Editing a nanobody against a bacterial response regulator

The target is a two-component system response regulator from Pseudomonadota, possibly just one domain of it.

Target sequence: MRILLIEDDMLIGDGIKTGLSKMGFSVDWFTQGRQGKEALYSAPYDAVILDLTLPGMDGRDILREWREKRSA

Starting nanobody, numbered sequentially along the chain as the target is: QVQLVESGGGLVQPGGSLRLSCAASGFTSSINAMAWFRQAPGKEREGVSWLSLSSGSATYVDSVKDRFTISRHNANNTVYLQMNMLKPEDTAIYYCAAITLTTLGRYLIILLYWGQGTQVTVSS

The two are predicted to dock like this:
Amino acid sequence: MRILLIEDDMLIGDGIKTGLSKMGFSVDWFTQGRQGKEALYSAPYDAVILDLTLPGMDGRDILREWREKRSA
Amino acid sequence: QVQLVESGGGLVQPGGSLRLSCAASGFTSSINAMAWFRQAPGKEREGVSWLSLSSGSATYVDSVKDRFTISRHNANNTVYLQMNMLKPEDTAIYYCAAITLTTLGRYLIILLYWGQGTQVTVSS
């Protein structure tokens, strides 16, 4: 089970990575939002955790494109 | 419980066509997108096509653009990958993925659910 984590806070990111690793997940942790979108498209992950407060637009682009949109 | 079942793979000559199907079942919430990935021998799994189930928007990797078409069945969570003008470099195991999005506080949580894969071989 591979998890992609995008979190720029070193304390919070380390805590999340450590906790998930103890649950048996393999965690790739990056601190820049742009790296997250590229990794999602190029490497097979089972889960991606994106901090929406990061500078950049990757999370908002994903929400806009793939989020549940109701036509009416 | 959650299941993705691919079908439609096989052996085909260069220039030929195949249609892959993927049926998703057992999901308790809406699926936001479905995608096709592929893995050639000795390479990492790579994305091929993505379809938003909310908007109907389709995206393709450049190497398959204008040759592959992703589409969905009207009534259920079944997607198809129509593959035309197949080339030997398209040889791979093709995997279906279902993608769900959830927000938890400031985080976007994206879950990918994978099928078992179906082999596509393009060879003389």
């Amino acid at each position: 089970m591979r998890i992609l984590l995008i979190e720029d806070d070193m304390l919070i990111g380390d805590g999340i990575k450590t906790g998930l690793s103890k649950m048996g997940f393999s965690v790739d942790w990056f601190t820049q939002g742009r790296q997250g979108k590229e990794a999602l498209y190029s490497a097979p992950y089972d889960a991606v955790i994106l901090d929406l407060t990061l500078p950049g637009m990757d999370g908002r682009d994903i929400l806009r494109e793939w989020r549940e949109k109701r036509s009416a | 419980q959650v299941q993705l079942v691919e079908s439609g793979g096989g052996l085909v000559q260069p220039g030929g066509s195949l249609r892959l199907s993927c049926a998703a079942s057992g999901f308790t919430s809406s699926i936001n997108a479905m995608a096709w990935f592929r893995q050639a021998p000795g390479k990492e799994r790579e994305g091929v096509s993505w379809l938003s189930l909310s908007s109907g928007s389709a995206t393709y990797v450049d190497s398959v653009k204008d040759r592959f078409t992703i589409s969905r069945h009207n009534a259920n969570n079944t997607v198809y990958l129509q593959m035309n003008m197949l080339k030997p470099e398209d040889t791979a195991i093709y995997y279906c993925a279902a993608i769900t999005l959830t927000t938890l506080g400031r985080y976007l949580i994206i879950l990918l659910y994978w099928g078992q894969g179906t082999q596509v071989t393009v060879s003389s």

Every structure and every effect on binding described here comes from computation, not from experiment.

After L101A/R106L/L111I/L112P, the binder likely binds far more loosely than the starting design. The mutant has no reliable pose, so only the old contacts offer clues. All four edits lie in CDR3, where binder residues 106, 108, 110 and 112 form backbone hydrogen bonds with the target's L52, L50, V48 and D46, like an added beta strand. Proline has no backbone NH and may break that pairing. The edits also remove R106's salt bridges to the target's E7 and D51 and trim L101, which rests on the target's I62 and W66. The starting design remains the working design.

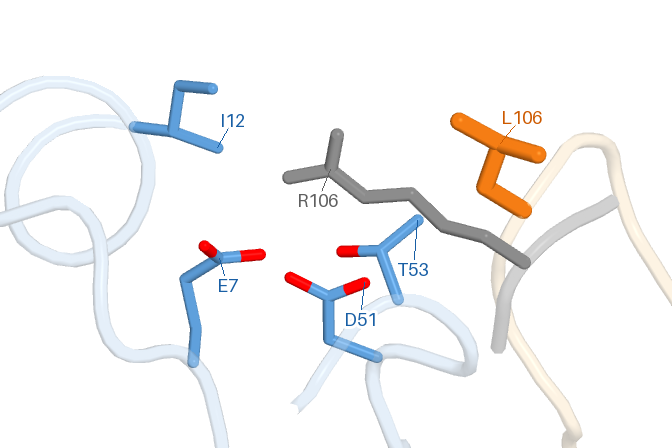
R106L beside the target's E7, I12, D51 and T53, with the old side chain gray, the new one orange and target residues blue. Here and below, any dashes link polar atoms that lie close in one sampled model; the text counts only contacts that most of the models share.

N32D/S52A/S54G/L112Y improves predicted binding and becomes the working design. In CDR1, D32 trades a hydrogen bond to the target's W66 backbone for salt bridges with its R67 and R70. In CDR2, A52 gives up a hydrogen bond to the target's E65 backbone and packs on W66, while G54 only grazes the surface. Y112 keeps its backbone bond and extends onto the target's L40 and Y45. Both charge pairing and broader hydrophobic contact could help, but this mutant cannot separate them.

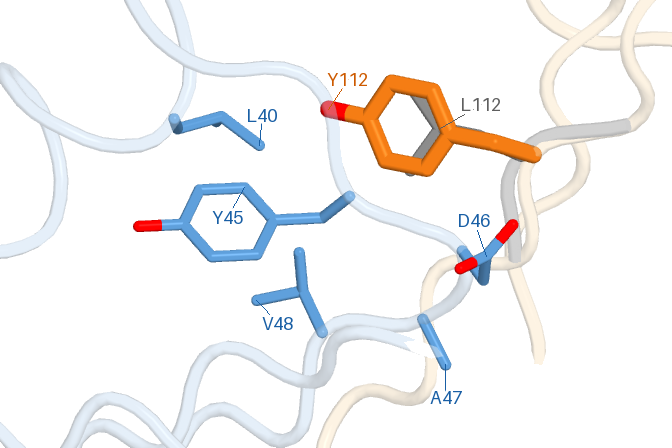
L112Y with the target's L40, Y45, D46, A47 and V48.

The binder with D32A is a weaker predicted hit than the working design, so D32 stays. Alanine loses the salt bridges to the target's R67 and R70 and makes no lasting contact. The binder's A52 also slips off W66, and its L101 loses a backbone bond to R67. This single edit suggests that the aspartate holds the neighboring loops against the target's basic patch.

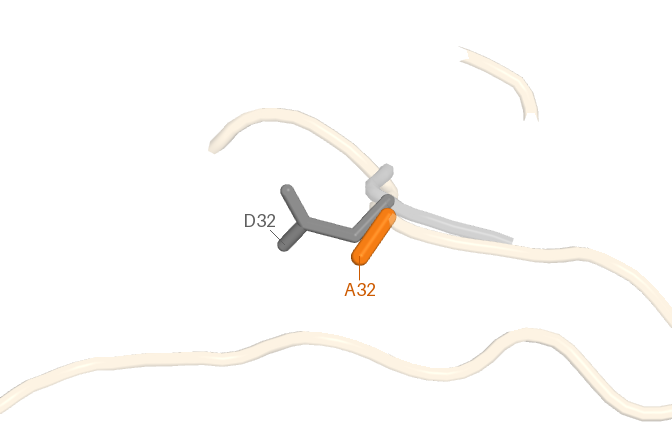
D32A, with the old binder laid onto the new pose and no target residue close enough to draw.

After L53S, the binder likely binds as before. Leucine and serine at this CDR2 position both just brush the target's W66, so there is little packing to lose. The neighboring G54 and S55 gain backbone bonds to the target's W66 and E65, without a clear benefit. The working design keeps L53.

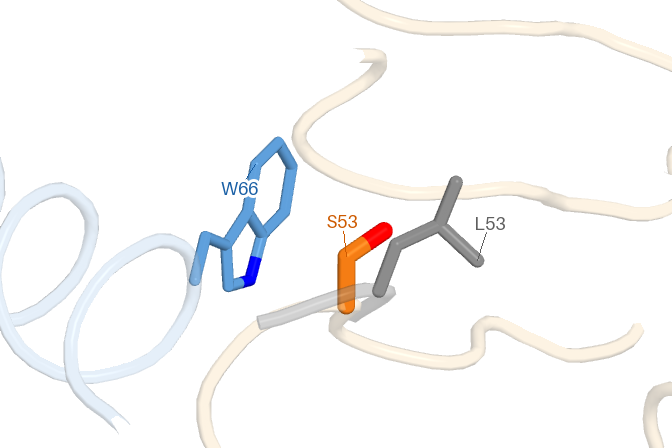
L53S near the target's W66.

I99L/L101A/Y112F strengthens predicted binding, and all three edits enter the working design. L99 touches the target's W66, as isoleucine did. A101 leaves the target's L63 but keeps its W66 contact and its backbone bond to R67. F112 retains the tyrosine's contacts and adds the target's V48, perhaps because a ring without a hydroxyl sits more easily in this hydrophobic patch. The binder's framework residues F37 and G47 also engage the target's A43 and S42. No one edit can take the credit.

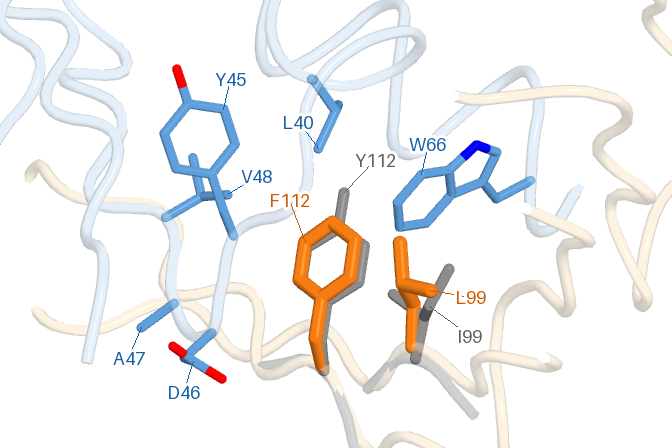
Y112F and I99L with the target's L40, Y45, D46, A47, V48 and W66.

The binder with Y107W/L108V/L111N/F112Y is predicted to be a weaker hit and is set aside. W107 reaches further, to the target's I12 and I16, but the shorter V108 no longer packs against its L50 and L63. Y112 exchanges packing on the target's L40 for a hydrogen bond to that residue's backbone, and position 111 remains marginal. Lost hydrophobic contact at 108 and 112 may outweigh anything the tryptophan adds.

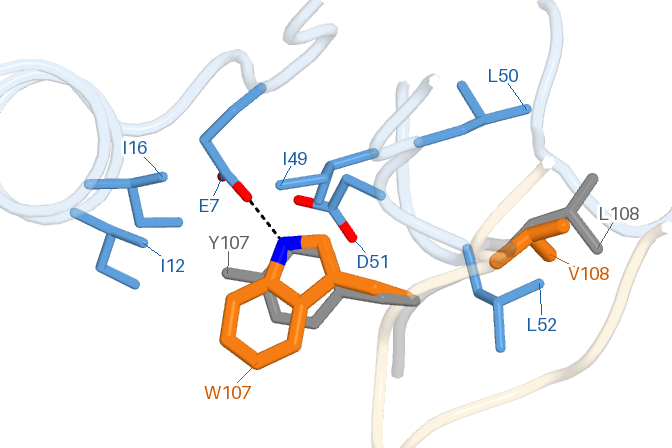
Y107W and L108V with the target's E7, I12, I16, I49, L50, D51 and L52.

After A52L/L111P/F112W, the binder likely binds much more loosely, and the edits are dropped. L52 of the binder adds contact with the target's E65, W112 adds the target's P44, and P111 hardly touches anything. However, the binder's G54 and S55 lose their hydrogen bonds to the target's W66 and E65, and its E44 loses a salt bridge to R2. The larger side chains may push the binder out of its seat, and proline may strain the CDR3 strand.

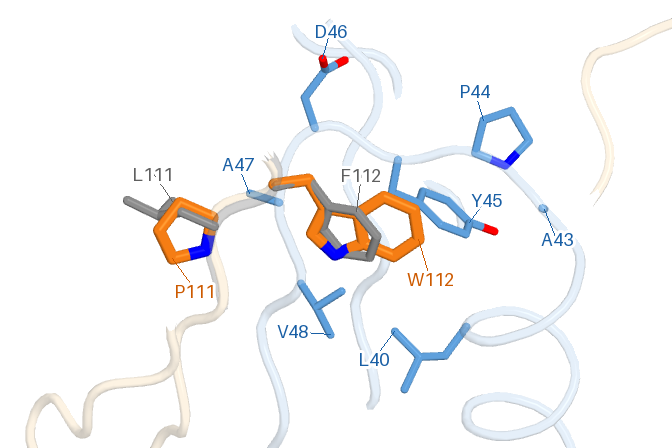
F112W and L111P with the target's L40, A43 to A47, and V48.

Y107V has essentially no effect on predicted binding. Valine still packs on the target's I49 and L50, but gives up the tyrosine's hydrogen bond to E7 and its contact with D51. The binder's R106 loses its salt bridge to E7 too. These polar contacts appear dispensable, and a small hydrophobic side chain seems sufficient at 107. With nothing gained, Y107 stays.

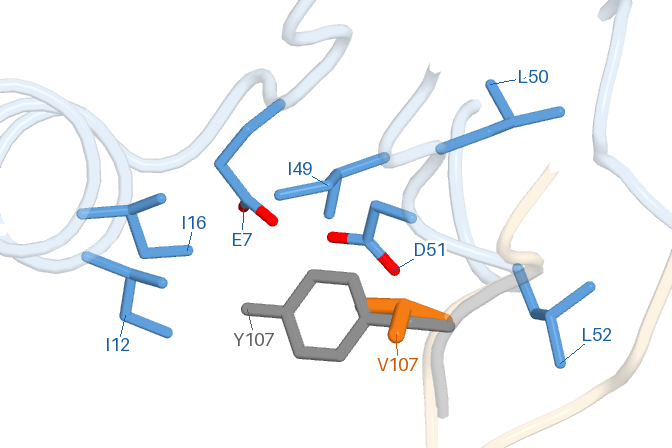
Y107V with the target's E7, I12, I16 and I49 to L52.

The binder with W50R/A52S/Y107H/L111F is a weaker predicted hit, leaving the working design unchanged. H107 reproduces the tyrosine's contacts, S52 still touches the target's W66, and F111 remains at the fringe. The main difference is in CDR2, where R50 gains a salt bridge to the target's E65 and keeps contact with Y41, but loses the tryptophan's packing on L40. The framework contacts with the target's S42 and A43 also disappear. An exposed salt bridge may be a poor exchange for a broad aromatic surface.

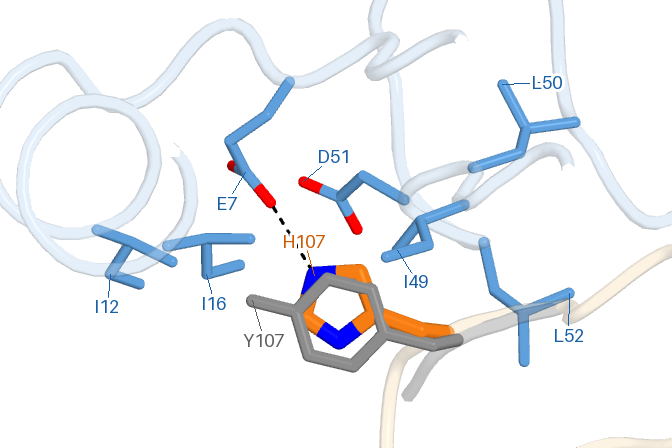
Y107H with the target's E7, I12, I16 and I49 to L52.

After R106G, the binder likely binds about as well as before. Glycine forfeits the salt bridges to the target's E7 and D51 but preserves the backbone bond to its L52. Nearby, the binder's Y107 gains contact with I16 while L108 loses contact with the target's L50. The arginine's charge seems to add little, perhaps because water competes for the same partners. The working design retains R106.

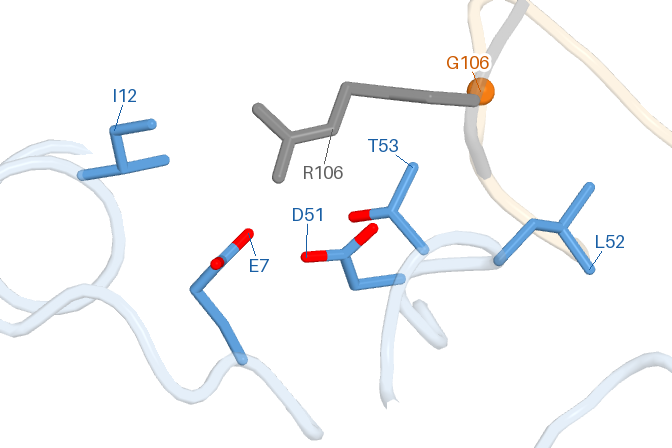
R106G with the target's E7, I12, D51, L52 and T53.

L99I/R106D/F112T greatly weakens predicted binding and is not kept. T112 holds on to the target's D46 but cannot reach L40, Y45 or V48. D106 keeps its backbone bond and touches the target's T53, but puts a negative charge near the acidic E7 and D51. The pose shifts, and the binder's D32, A33 and I99 all come away from W66. Lost packing and charge repulsion are both plausible causes.

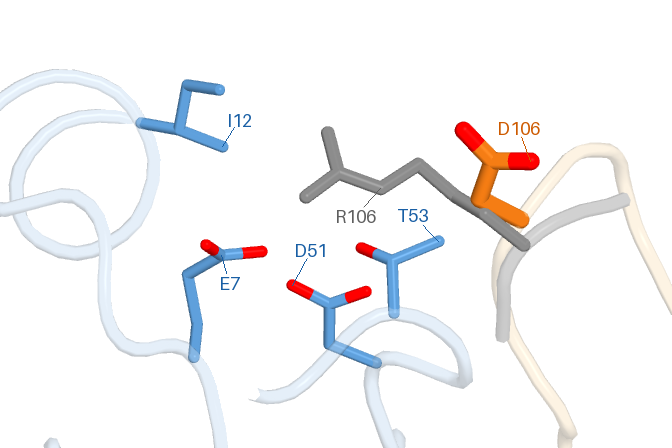
R106D with the target's E7, I12, D51 and T53.

The binder with A52S/T100R/R106D/F112I is expected to be a weaker hit, so the working design stands. S52 stays on the target's W66, and neither threonine nor arginine at 100 makes a steady contact. D106 again replaces the salt bridges with a like charge. I112 reaches the target's Y45 and D46 but misses L40 and V48. The loss is smaller than in the threonine mutant, which would fit isoleucine covering more of the patch, although other edits differ too.

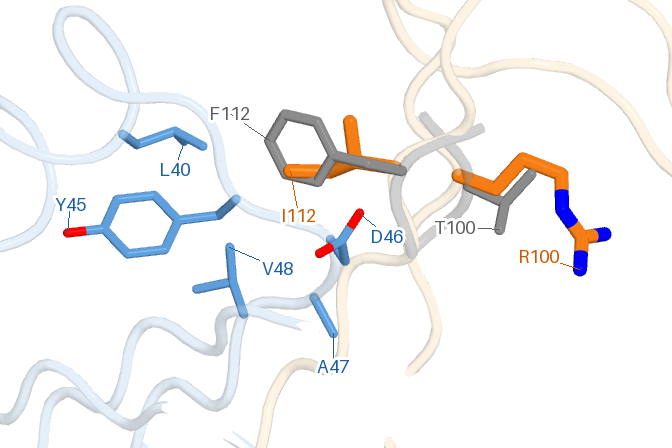
F112I and T100R, shown with the target's L40, Y45, D46, A47 and V48.

After G54P/S55A/L108G/L111V, the binder likely binds far more loosely, and none of the edits is retained. G108 keeps its backbone bond but loses all packing on the target's L50, L52 and L63, probably leaving a hollow. P54 and A55 lose the hydrogen bonds to the target's E65 and W66 and lean on K69 instead, while V111 stays peripheral. The binder's D32 also switches its salt bridge from R67 to R70. Both CDR2 and CDR3 are disturbed, so the loss cannot be assigned to either.

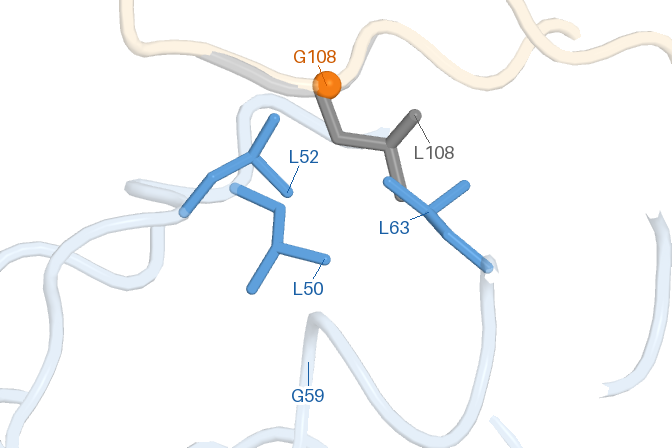
L108G with the target's L50, L52, G59 and L63.

L99I improves predicted binding and joins the working design, restoring the starting residue. Both isomers pack on the target's W66, and the only added contact is between the binder's L111 and the target's A47, so the contacts explain little. Beta-branched isoleucine may simply hold the base of CDR3 in a better shape. The result suggests that the earlier I99L was carried along by its companion edits, and that L99I was not what hurt the mutant with R106D/F112T.

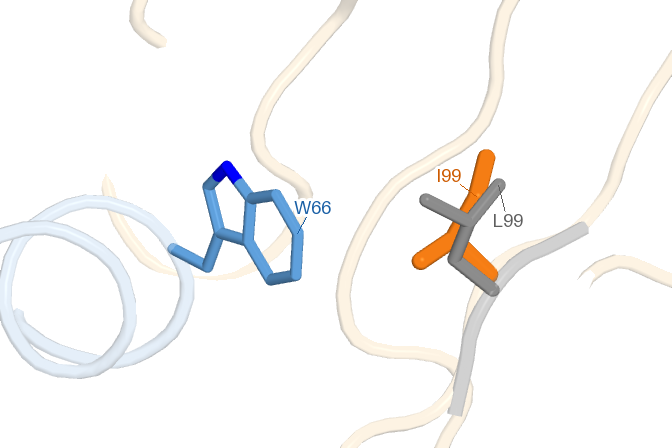
L99I against the target's W66.

The binder with G54F/S55F/A101F/I110Y is a much weaker predicted hit and is discarded. F54 and F55 replace hydrogen bonds to the target's W66 and E65 with packing on its R70, E65 and K69. F101 reaches the target's L63 but loses the backbone bond to R67. Y110 stays paired with the target's V48 but loses isoleucine's contacts with L40 and W66, and the binder's D32 separates from R67. Four aromatic rings probably overcrowd the region around W66.

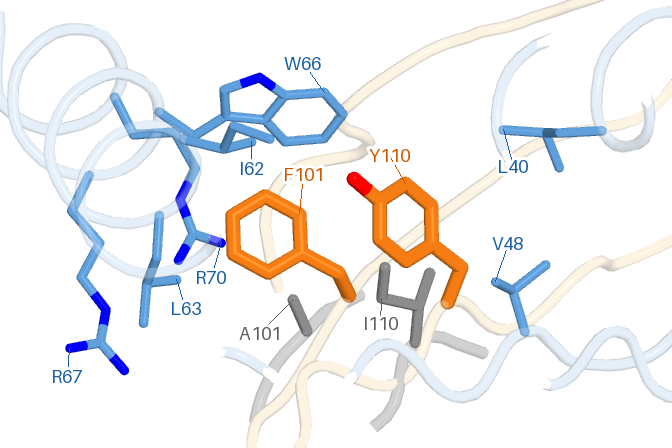
I110Y and A101F with the target's L40, V48, I62, L63, W66, R67 and R70.

After A52M/S55E/Y107D/L111N, the binder likely binds far more loosely, and the working design is kept. No dependable pose emerges, so any explanation rests on the old contacts. D107 would put a charge where tyrosine meets the target's I16, I49 and L50, close to the acidic E7 and D51. E55 would face the target's E65, M52 might crowd W66, and N111 would replace a hydrophobic contact with A47.

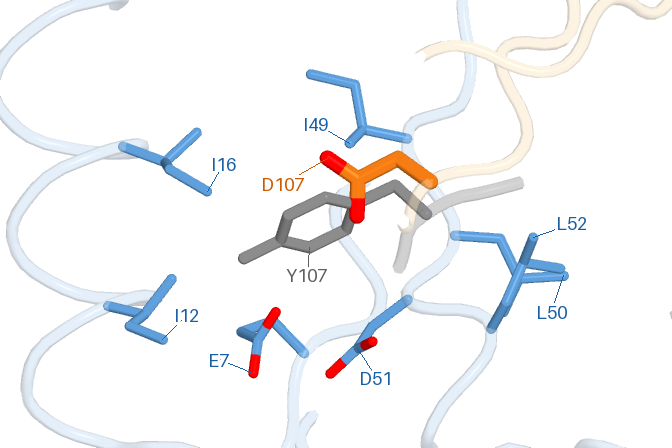
Y107D with the target's E7, I12, I16 and I49 to L52.

The best design overall carries N32D/S52A/S54G/L101A/L112F. It is predicted to bind far better than the starting design, and its modelled interface is a confident one.

Final sequence: QVQLVESGGGLVQPGGSLRLSCAASGFTSSIDAMAWFRQAPGKEREGVSWLALGSGSATYVDSVKDRFTISRHNANNTVYLQMNMLKPEDTAIYYCAAITATTLGRYLIILFYWGQGTQVTVSS

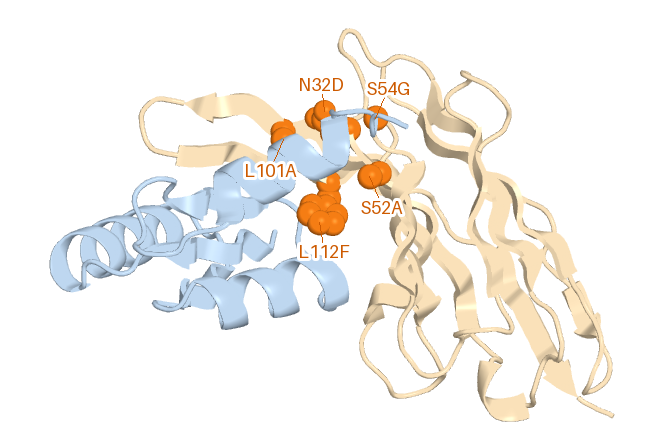
The final complex, with the target pale blue, the binder pale orange and side chains that differ from the start as orange spheres.

The predictions favor a binder whose CDR3 pairs, backbone to backbone, with the target from D46 to L52 and lays hydrophobic side chains along it. On the binder, that means leucine at 108 for the target's L50, L52 and L63, isoleucine at 110 for L40, V48 and W66, and phenylalanine at 112 for L40 and Y45. Around the target's W66, they favor isoleucine at binder position 99, compact residues at 52, 54, 55 and 101, and tryptophan at 50, which also covers Y41. An aspartate at 32 suits the target's R67. Single edits support D32 and I99 directly, while the other preferences are inferred from combined edits.

The binder tolerates serine at 53, valine at 107 and glycine at 106, so the polar contacts with the target's E7 and D51 look optional. The predictions argue against acidic residues near that pair, proline in the pairing strand, smaller side chains at 108 or 112, and bulky additions around W66.